# A minibinder at the strand edge of a UPF0102 protein

The starting design was a 64-residue minibinder that laid its third strand alongside a strand of its target, the UPF0102 protein CUZ56_02956 from Burkholderiales. Binder loops and a helix met the surrounding target helices.

Target sequence: MFWHRAAKGSGACAEDAALRYLKKQNMSLLARNFQPAGRGMADLDLVMQERDGTVVFVEVRLRTHTGFGGAGESISAQKQRRLIQAARYFLMRYRTVPAARFDVVAFEDEALAQPLWLRSAFEVRDNG

Starting binder sequence: MYASPEEFARAAEARTGFRVLEIEPNPDADEDLPYGFYLIVESDKGNRINVYPDQDLDFVARLR

Folding the sequences together gives this model.
Amino acid sequence: MFWHRAAKGSGACAEDAALRYLKKQNMSLLARNFQPAGRGMADLDLVMQERDGTVVFVEVRLRTHTGFGGAGESISAQKQRRLIQAARYFLMRYRTVPAARFDVVAFEDEALAQPLWLRSAFEVRDNG
Amino acid sequence: MYASPEEFARAAEARTGFRVLEIEPNPDADEDLPYGFYLIVESDKGNRINVYPDQDLDFVARLR
């Protein structure tokens, strides 16, 4: 079993499908494939914005035909930490830091017909 | 709006100050994502991002 992240070229289909879906949910695209230069940070697949200005960092996942677990399988704690660091780095561009969260958009198979949208899959800030 | 990928790349460099590293094909373009290419650009801080012709270049420049 393996999860397939959308990649450049043929693998970009899942990211495209997620973006189309989220646009239909009245979100707008702020950035795609933001790749911070620093160590300890993951790349950000999609950065979207809600109408109220909330910034939503979206991880796109694709379950393969042979996979175990659901499309909403949780992101490891290590991956979450790297994503949070990248999100905080992204948010440094704002004079006033907006509300922000992490969502997951997952597809159960390569047909990409039914996105599973997990809002607030984990927090951008810890309670420190 | 842009006559060629190279024209878009020049506009993006001029507007953002970022360096265009690659012009990549986007063979799955459609009505919702209508462009047959995108750019991979790099800021002066070494951050990279994909830039599509319908994105707001003023906002992209803020992602330095």

At the center, binder Arg48 and Asn50 formed backbone hydrogen bonds with target Gln35 and Arg32, respectively. On one flank, the binder loop carrying Asp30 and Leu33 rested against the target helix bearing Asp16, Leu19 and Arg20. On the other, the binder's second helix reached target Leu30 and Phe90.

All structures and binding outcomes described here were computed predictions, and none was measured. Each mutant was compared with the template, the best design up to that point, and its changes were kept only if it became the new template.

## The central strand and the residues beyond it

The first mutant changed binder Tyr38 to Ala and Arg48 to Leu. Tyr38, in the second strand, had no lasting contact with the target, while Arg48 lay against target Gln35 and paired with its backbone. This mutant was far less likely to bind, by the model, and could not be placed reliably on the target. Removing the tyrosine ring may have unsettled the binder's fold, or leucine may have suited the polar Gln35 poorly, but the two effects could not be separated.

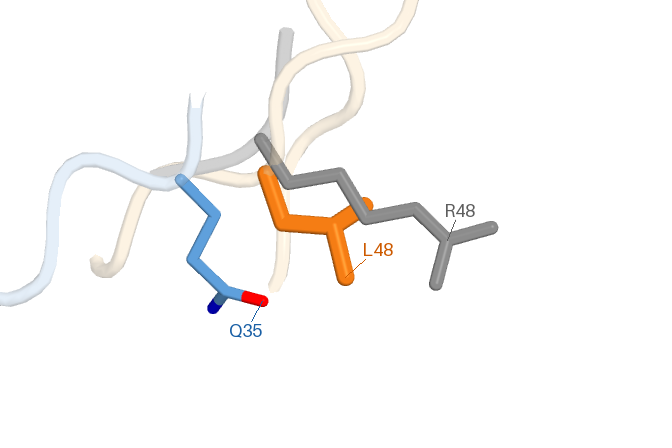
Binder Arg48 to Leu is overlaid on the template's pose near target Gln35, with the old side chain gray, the new one orange and the target residue blue. Each close-up shows one of several predicted models, with close polar atoms joined by dashes; a bond that most other predictions lack is treated as absent in the text.

In the loop after the central strand, binder Asp54 was changed to Lys and Gln55 to Leu. Asp54 had grazed target Lys23, and Gln55 had brushed target Leu29, Leu30 and Ala31. The pair was computed to be strongly unfavorable, leaving no dependable binding arrangement. Repulsion between the new lysine and target Lys23 was a plausible cause, although neither change was tested alone.

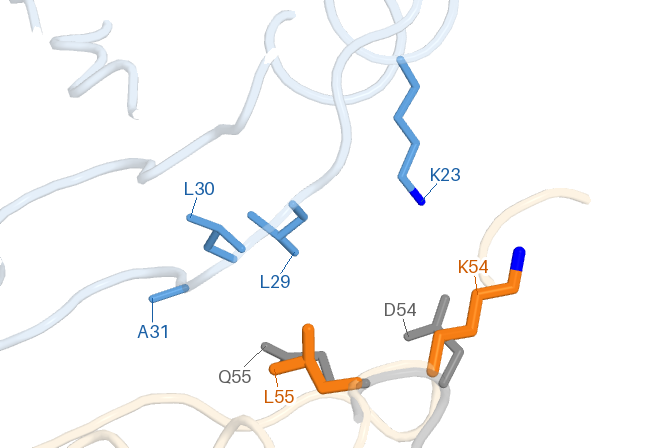
Binder Asp54 to Lys and Gln55 to Leu are overlaid on the template's pose beside target Lys23, Leu29, Leu30 and Ala31.

Next came binder Tyr52 to Trp with Leu63 to Trp. The loop residue Tyr52 had leaned on target Arg32 and hydrogen-bonded to it, and Leu63, in the second helix, had rested on target Phe90. The result was a far poorer predicted binder whose position on the target was uncertain. One or both tryptophans may have been too bulky for the available space.

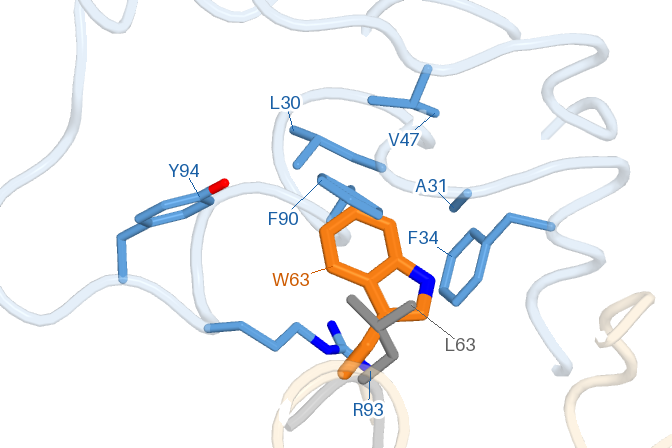
Binder Leu63 to Trp is overlaid on the template's pose among target residues including Leu30, Phe34, Phe90, Arg93 and Tyr94.

## Contacts with the target's helices

Binder Leu33, which lay across target Asp16, Leu19 and Arg20, was changed to Phe. The change was predicted to be harmless but no improvement, so the template stood. The ring kept the contacts with target Leu19 and Arg20 and lost the one with Asp16. Elsewhere, binder Asp28 drew near the similarly charged target Asp16, and binder Leu63 met target Arg93. The site apparently accepted a larger hydrophobic group without rewarding it.

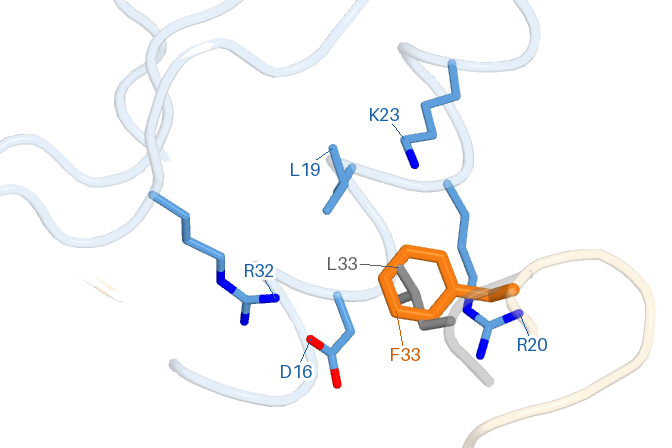
Binder Leu33 to Phe is shown with target Asp16, Leu19, Arg20, Lys23 and Arg32.

In the binder's second helix, Arg62 was changed to Asp. The arginine had only skimmed target Arg93 and Tyr94. This mutant underperformed in silico. The aspartate stayed at the fringe of target Arg93 and formed no salt bridge, the close pairing of opposite charges. The contacts did not explain the loss, though aspartate's poor fit in helices may have contributed.

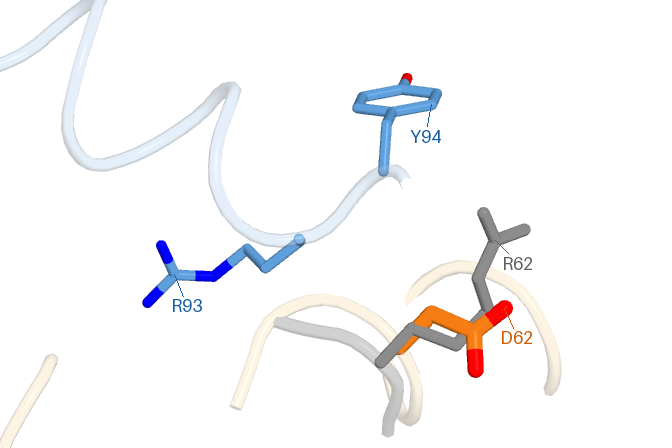
Binder Arg62 to Asp is shown near target Arg93 and Tyr94.

Binder Asn47, in the central strand, was changed to Asp. The asparagine had sat against target Phe34 and Tyr89, hydrogen-bonding to Tyr89 and to the backbone of target Ala37. The mutant outperformed the starting design in silico and became the template.

Asp47 preserved those hydrogen bonds, rested against target Pro36 and Tyr89, and added a salt bridge to target Arg93. That arginine also came near binder Lys45 and lost its hydrogen bond to the backbone of binder Arg64. Aspartate has nearly the shape of asparagine, so it probably supplied a complementary charge with little disturbance to the fit.

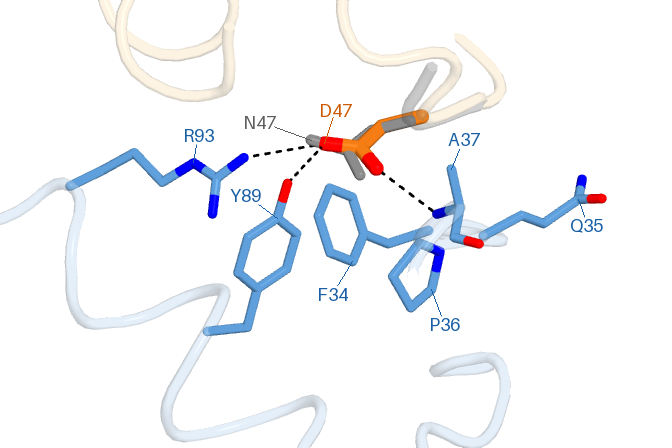
Binder Asn47 to Asp is shown with target Phe34, Gln35, Pro36, Ala37, Tyr89 and Arg93.

Another mutant combined binder Asp30 to Glu with Leu33 to Tyr. Asp30 had formed a salt bridge with target Arg20, while Leu33 covered target Asp16, Leu19 and Arg20. The combination was predicted to be harmful. Glu30 made no persistent contact, Tyr33 retained only target Arg20, and binder Phe59 lost a contact with target Phe90. The longer acid may have been misaligned for the salt bridge, or the tyrosine hydroxyl may have been unwelcome where phenylalanine was tolerated.

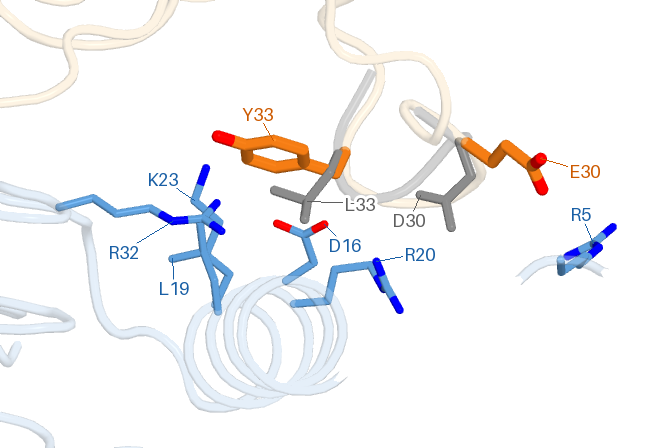
Binder Asp30 to Glu and Leu33 to Tyr are shown with target residues including Asp16, Leu19, Arg20 and Lys23.

## The strand opposite target Arg32 and Asn33

Binder Asn50 was changed to Tyr. Besides pairing with the backbone of target Arg32, the asparagine had touched and hydrogen-bonded to target Asn33. The change was computed to be strongly unfavorable. Tyr50 kept the backbone pairing and lay against both target residues, but the hydrogen bond to Asn33 disappeared. Added surface contact seemingly could not replace a well-placed polar interaction.

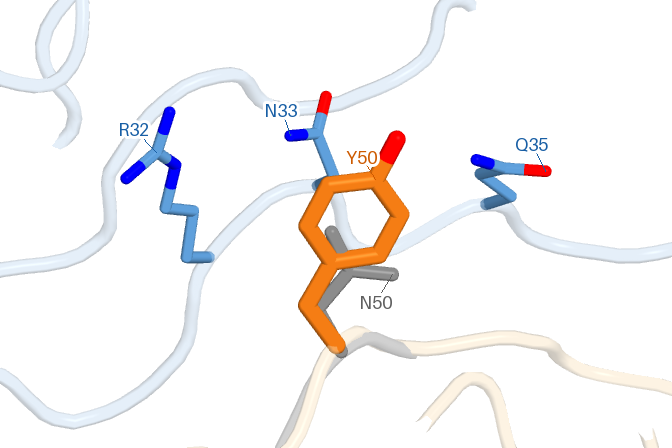
Binder Asn50 to Tyr is shown opposite target Arg32, Asn33 and Gln35.

Binder Asn50, the partner of target Asn33, was also changed to Glu. By the model, this mutant was much less likely to bind, and no trustworthy placement emerged. Glutamate might seem attractive near target Arg32, but it is longer than asparagine and its charged side chain cannot donate a hydrogen bond. Both substitutions suggested that the site preferred a compact amide.

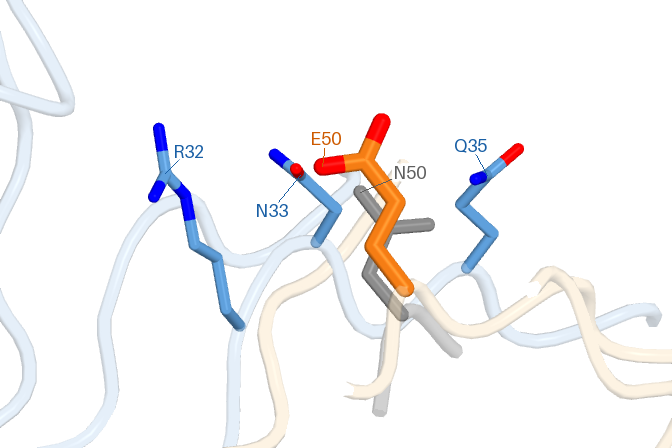
Binder Asn50 to Glu is overlaid on the template's pose opposite target Arg32, Asn33 and Gln35.

## The rim of the interface

Binder Glu22 was changed to Lys, together with Asn26 to Arg. Glu22, in the first strand, had no regular target partner, and the loop residue Asn26 had hydrogen-bonded to target Lys8. The mutant was a better predicted binder, and both changes joined Asp47 in the template. Arg26 traded the hydrogen bond for a salt bridge with target Asp16, despite lying near the positive target Arg20. That bridge was the likelier source of the gain, since Lys22 found no partner, but an indirect effect of the charge reversal remained possible.

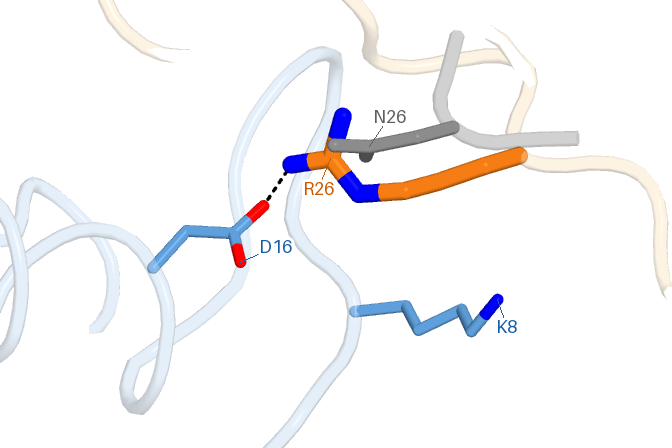
Binder Asn26 to Arg is shown with target Lys8 and Asp16.

In the same loop, binder Asp28, which had no sustained target contact, was changed to Val. The effect was computed to be about neutral, and the change was not kept. Val28 did not engage the target either, although binder Asp30 settled against target Arg20. A hydrophobic side chain presumably offered little without a surface to cover.

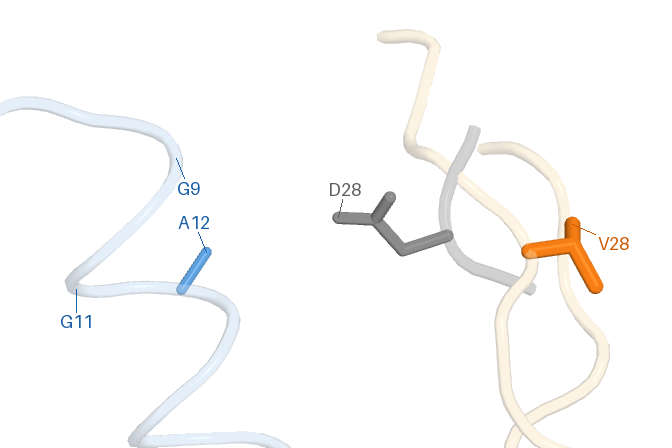
Binder Asp28 to Val is shown with target Gly9, Gly11 and Ala12.

Binder Gln55 to Met was then paired with Arg62 to Ile. Gln55 by now rested on target Leu29, while Arg62 still only brushed target Arg93 and Tyr94. In silico the mutant roughly matched the template, which was retained. Met55 stayed on target Leu29, Ile62 grazed target Arg93, and binder Leu63 gained contact with that arginine. The more hydrophobic replacements seemed to do much the same job as the originals.

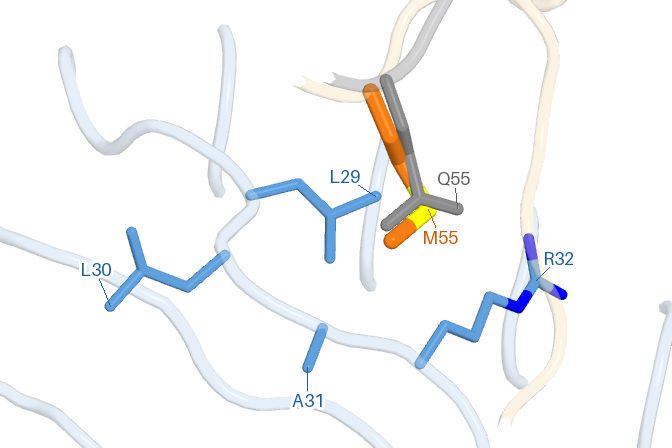
Binder Gln55 to Met is shown beside target Leu29, Leu30, Ala31 and Arg32.

## Around target Phe34 and Gln35

Binder Arg48, which lay along target Gln35 and paired with its backbone, was changed to Ser. This was predicted to be harmful. Ser48 kept the backbone pairing and even added a hydrogen bond to target Gln35, but no longer lay snugly against it. Together with the earlier mutant containing Leu48, this hinted that a long side chain with a polar tip suited the position.

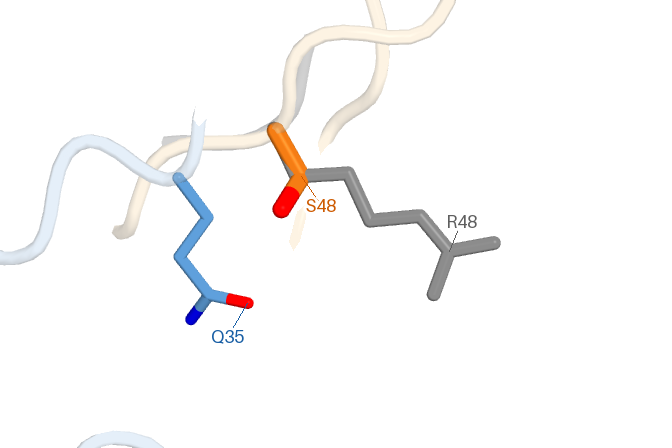
Binder Arg48 to Ser is shown beside target Gln35.

The next mutant changed binder Lys45 to Ile and Arg62 to Pro. The loop residue Lys45 had sat near the likewise positive target Arg93, and Arg62 at the edge of target Arg93 and Tyr94. It underperformed by a wide margin in silico.

Ile45 made only glancing contact with target Ala37 and Tyr89, as did Pro62 with target Arg93. Binder Asp47 and Ile49 lost contact with target Pro36 and Ala31, respectively, and binder Arg26 moved away from target Arg20. Proline lacks the backbone hydrogen that helices rely on, so distortion may have outweighed any relief of charge repulsion, although Ile45 could also have been responsible.

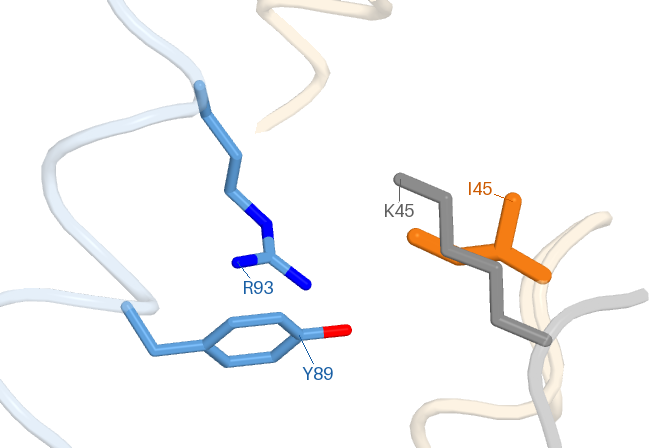
Binder Lys45 to Ile is shown near target Tyr89 and Arg93.

Binder Met1 was changed to Gly along with Ile49 to Leu. Met1, at the chain's start, had no stable target contact, whereas Ile49 pressed on target Ala31 and Phe34 from the central strand. The pair was predicted to be helpful, and both changes entered the template. Gly1 stayed unengaged, and Leu49 kept only target Phe34, so the contacts did not account for the gain. Leucine's different branching may have fitted the aromatic ring better, but no mutant isolated it.

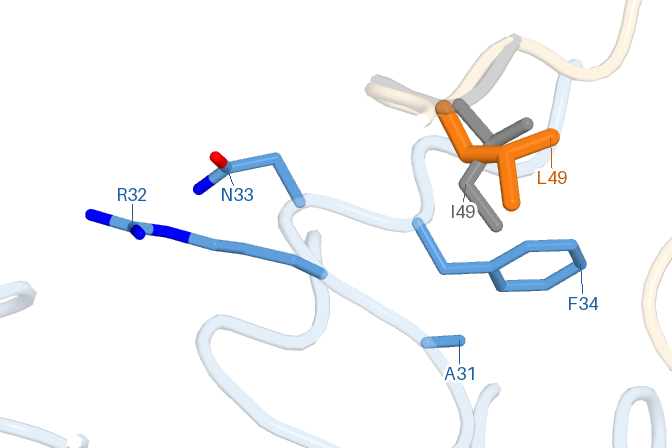
Binder Ile49 to Leu is shown with target Ala31, Arg32, Asn33 and Phe34.

## The flanks at target Leu19 and Phe90

Binder Leu33 was changed to Val and Asp54 to Pro. Leu33 still spanned target Asp16, Leu19 and Arg20, and in this template Asp54 formed a salt bridge with target Lys23. The mutant was a poorer predicted binder. Val33 scarcely reached target Asp16, Pro54 had no steady partner, and binder Gln55 left target Leu29. Target Arg20 gained a salt bridge with binder Asp32 and was no longer close to binder Arg26. Those adjustments apparently did not offset valine's shorter reach, the lost bridge to target Lys23, or both.

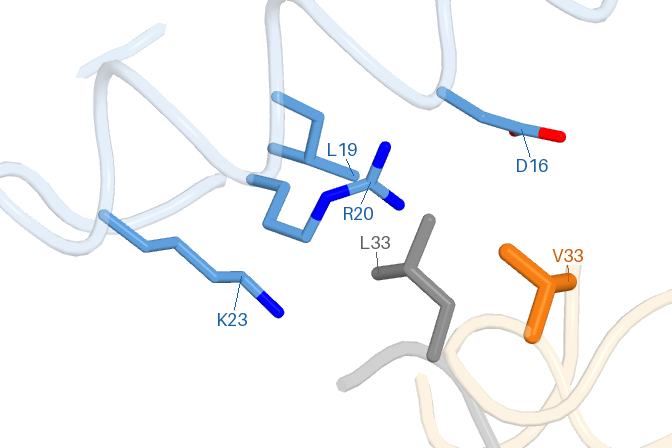
Binder Leu33 to Val is shown with target Asp16, Leu19, Arg20 and Lys23.

Binder Leu63 was changed to Val. The leucine had nestled against target Phe90 and Arg93, with its backbone hydrogen-bonded to the latter. The change was computed to be highly unfavorable. Val63 retained that bond and the contact with target Phe90, but the binder shifted. Binder Phe59 parted from target Phe90, binder Gln55 lost a hydrogen bond to the backbone of target Leu30, and binder Arg26 drew away from target Arg20. Valine is shorter and less suited to helices, and may have failed to hold this flank in place.

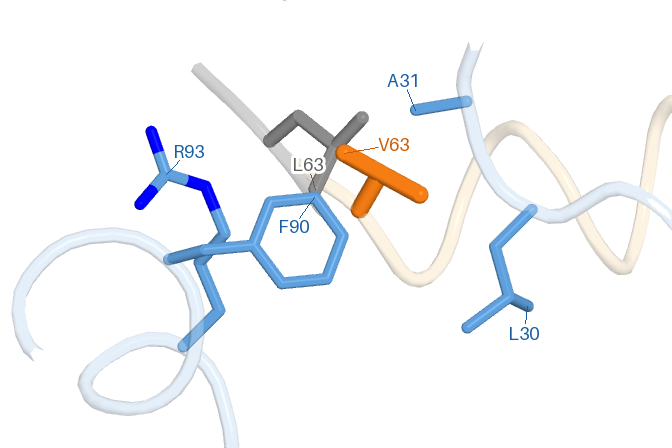
Binder Leu63 to Val is shown with target Leu30, Ala31, Phe90 and Arg93.

## The interface as a whole

The best design carried Met1 to Gly, Glu22 to Lys, Asn26 to Arg, Asn47 to Asp and Ile49 to Leu. It was a far better predicted binder than the starting design, and its interface was modelled with confidence.

Final binder sequence: GYASPEEFARAAEARTGFRVLKIEPRPDADEDLPYGFYLIVESDKGDRLNVYPDQDLDFVARLR

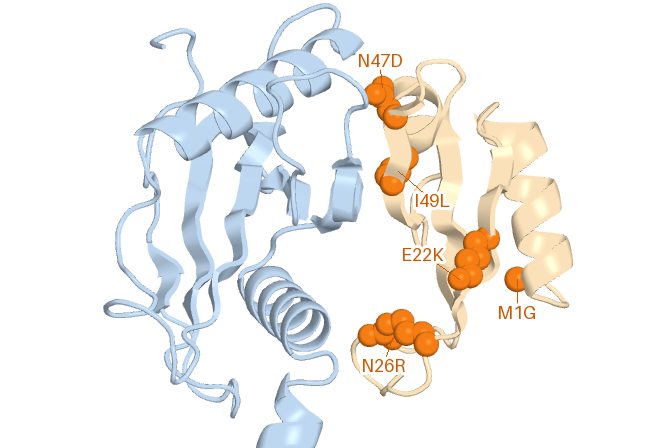
The whole final complex is shown with the target pale blue, the binder pale orange and the side chains that differ from the start as orange spheres.

The predictions favored a binder strand paired with the target backbone at Arg32 and Gln35. Along that binder strand, they preferred a short acid at position 47 for target Ala37, Tyr89 and Arg93, a long polar side chain at 48 beside target Gln35, an aliphatic one at 49 against target Phe34, and asparagine at 50 for target Asn33.

On the flanks, they favored leucine at binder position 63, which shared target Phe90 with binder Phe59, and leucine or phenylalanine at binder position 33 over target Leu19 and Arg20. The best design also matched charges around the rim, with binder Arg26, Asp30 and Asp54 meeting target Asp16, Arg20 and Lys23, although those positions were only ever changed in pairs with others.

The predictions argued against replacing binder Asn50 with a bulky or acidic residue and against shortening binder Arg48 or Leu63. Less directly, the paired changes warned against tryptophans at binder positions 52 and 63, proline in the second helix, and breaking the rim's salt bridges. Extra hydrophobic character at the periphery brought no predicted gain.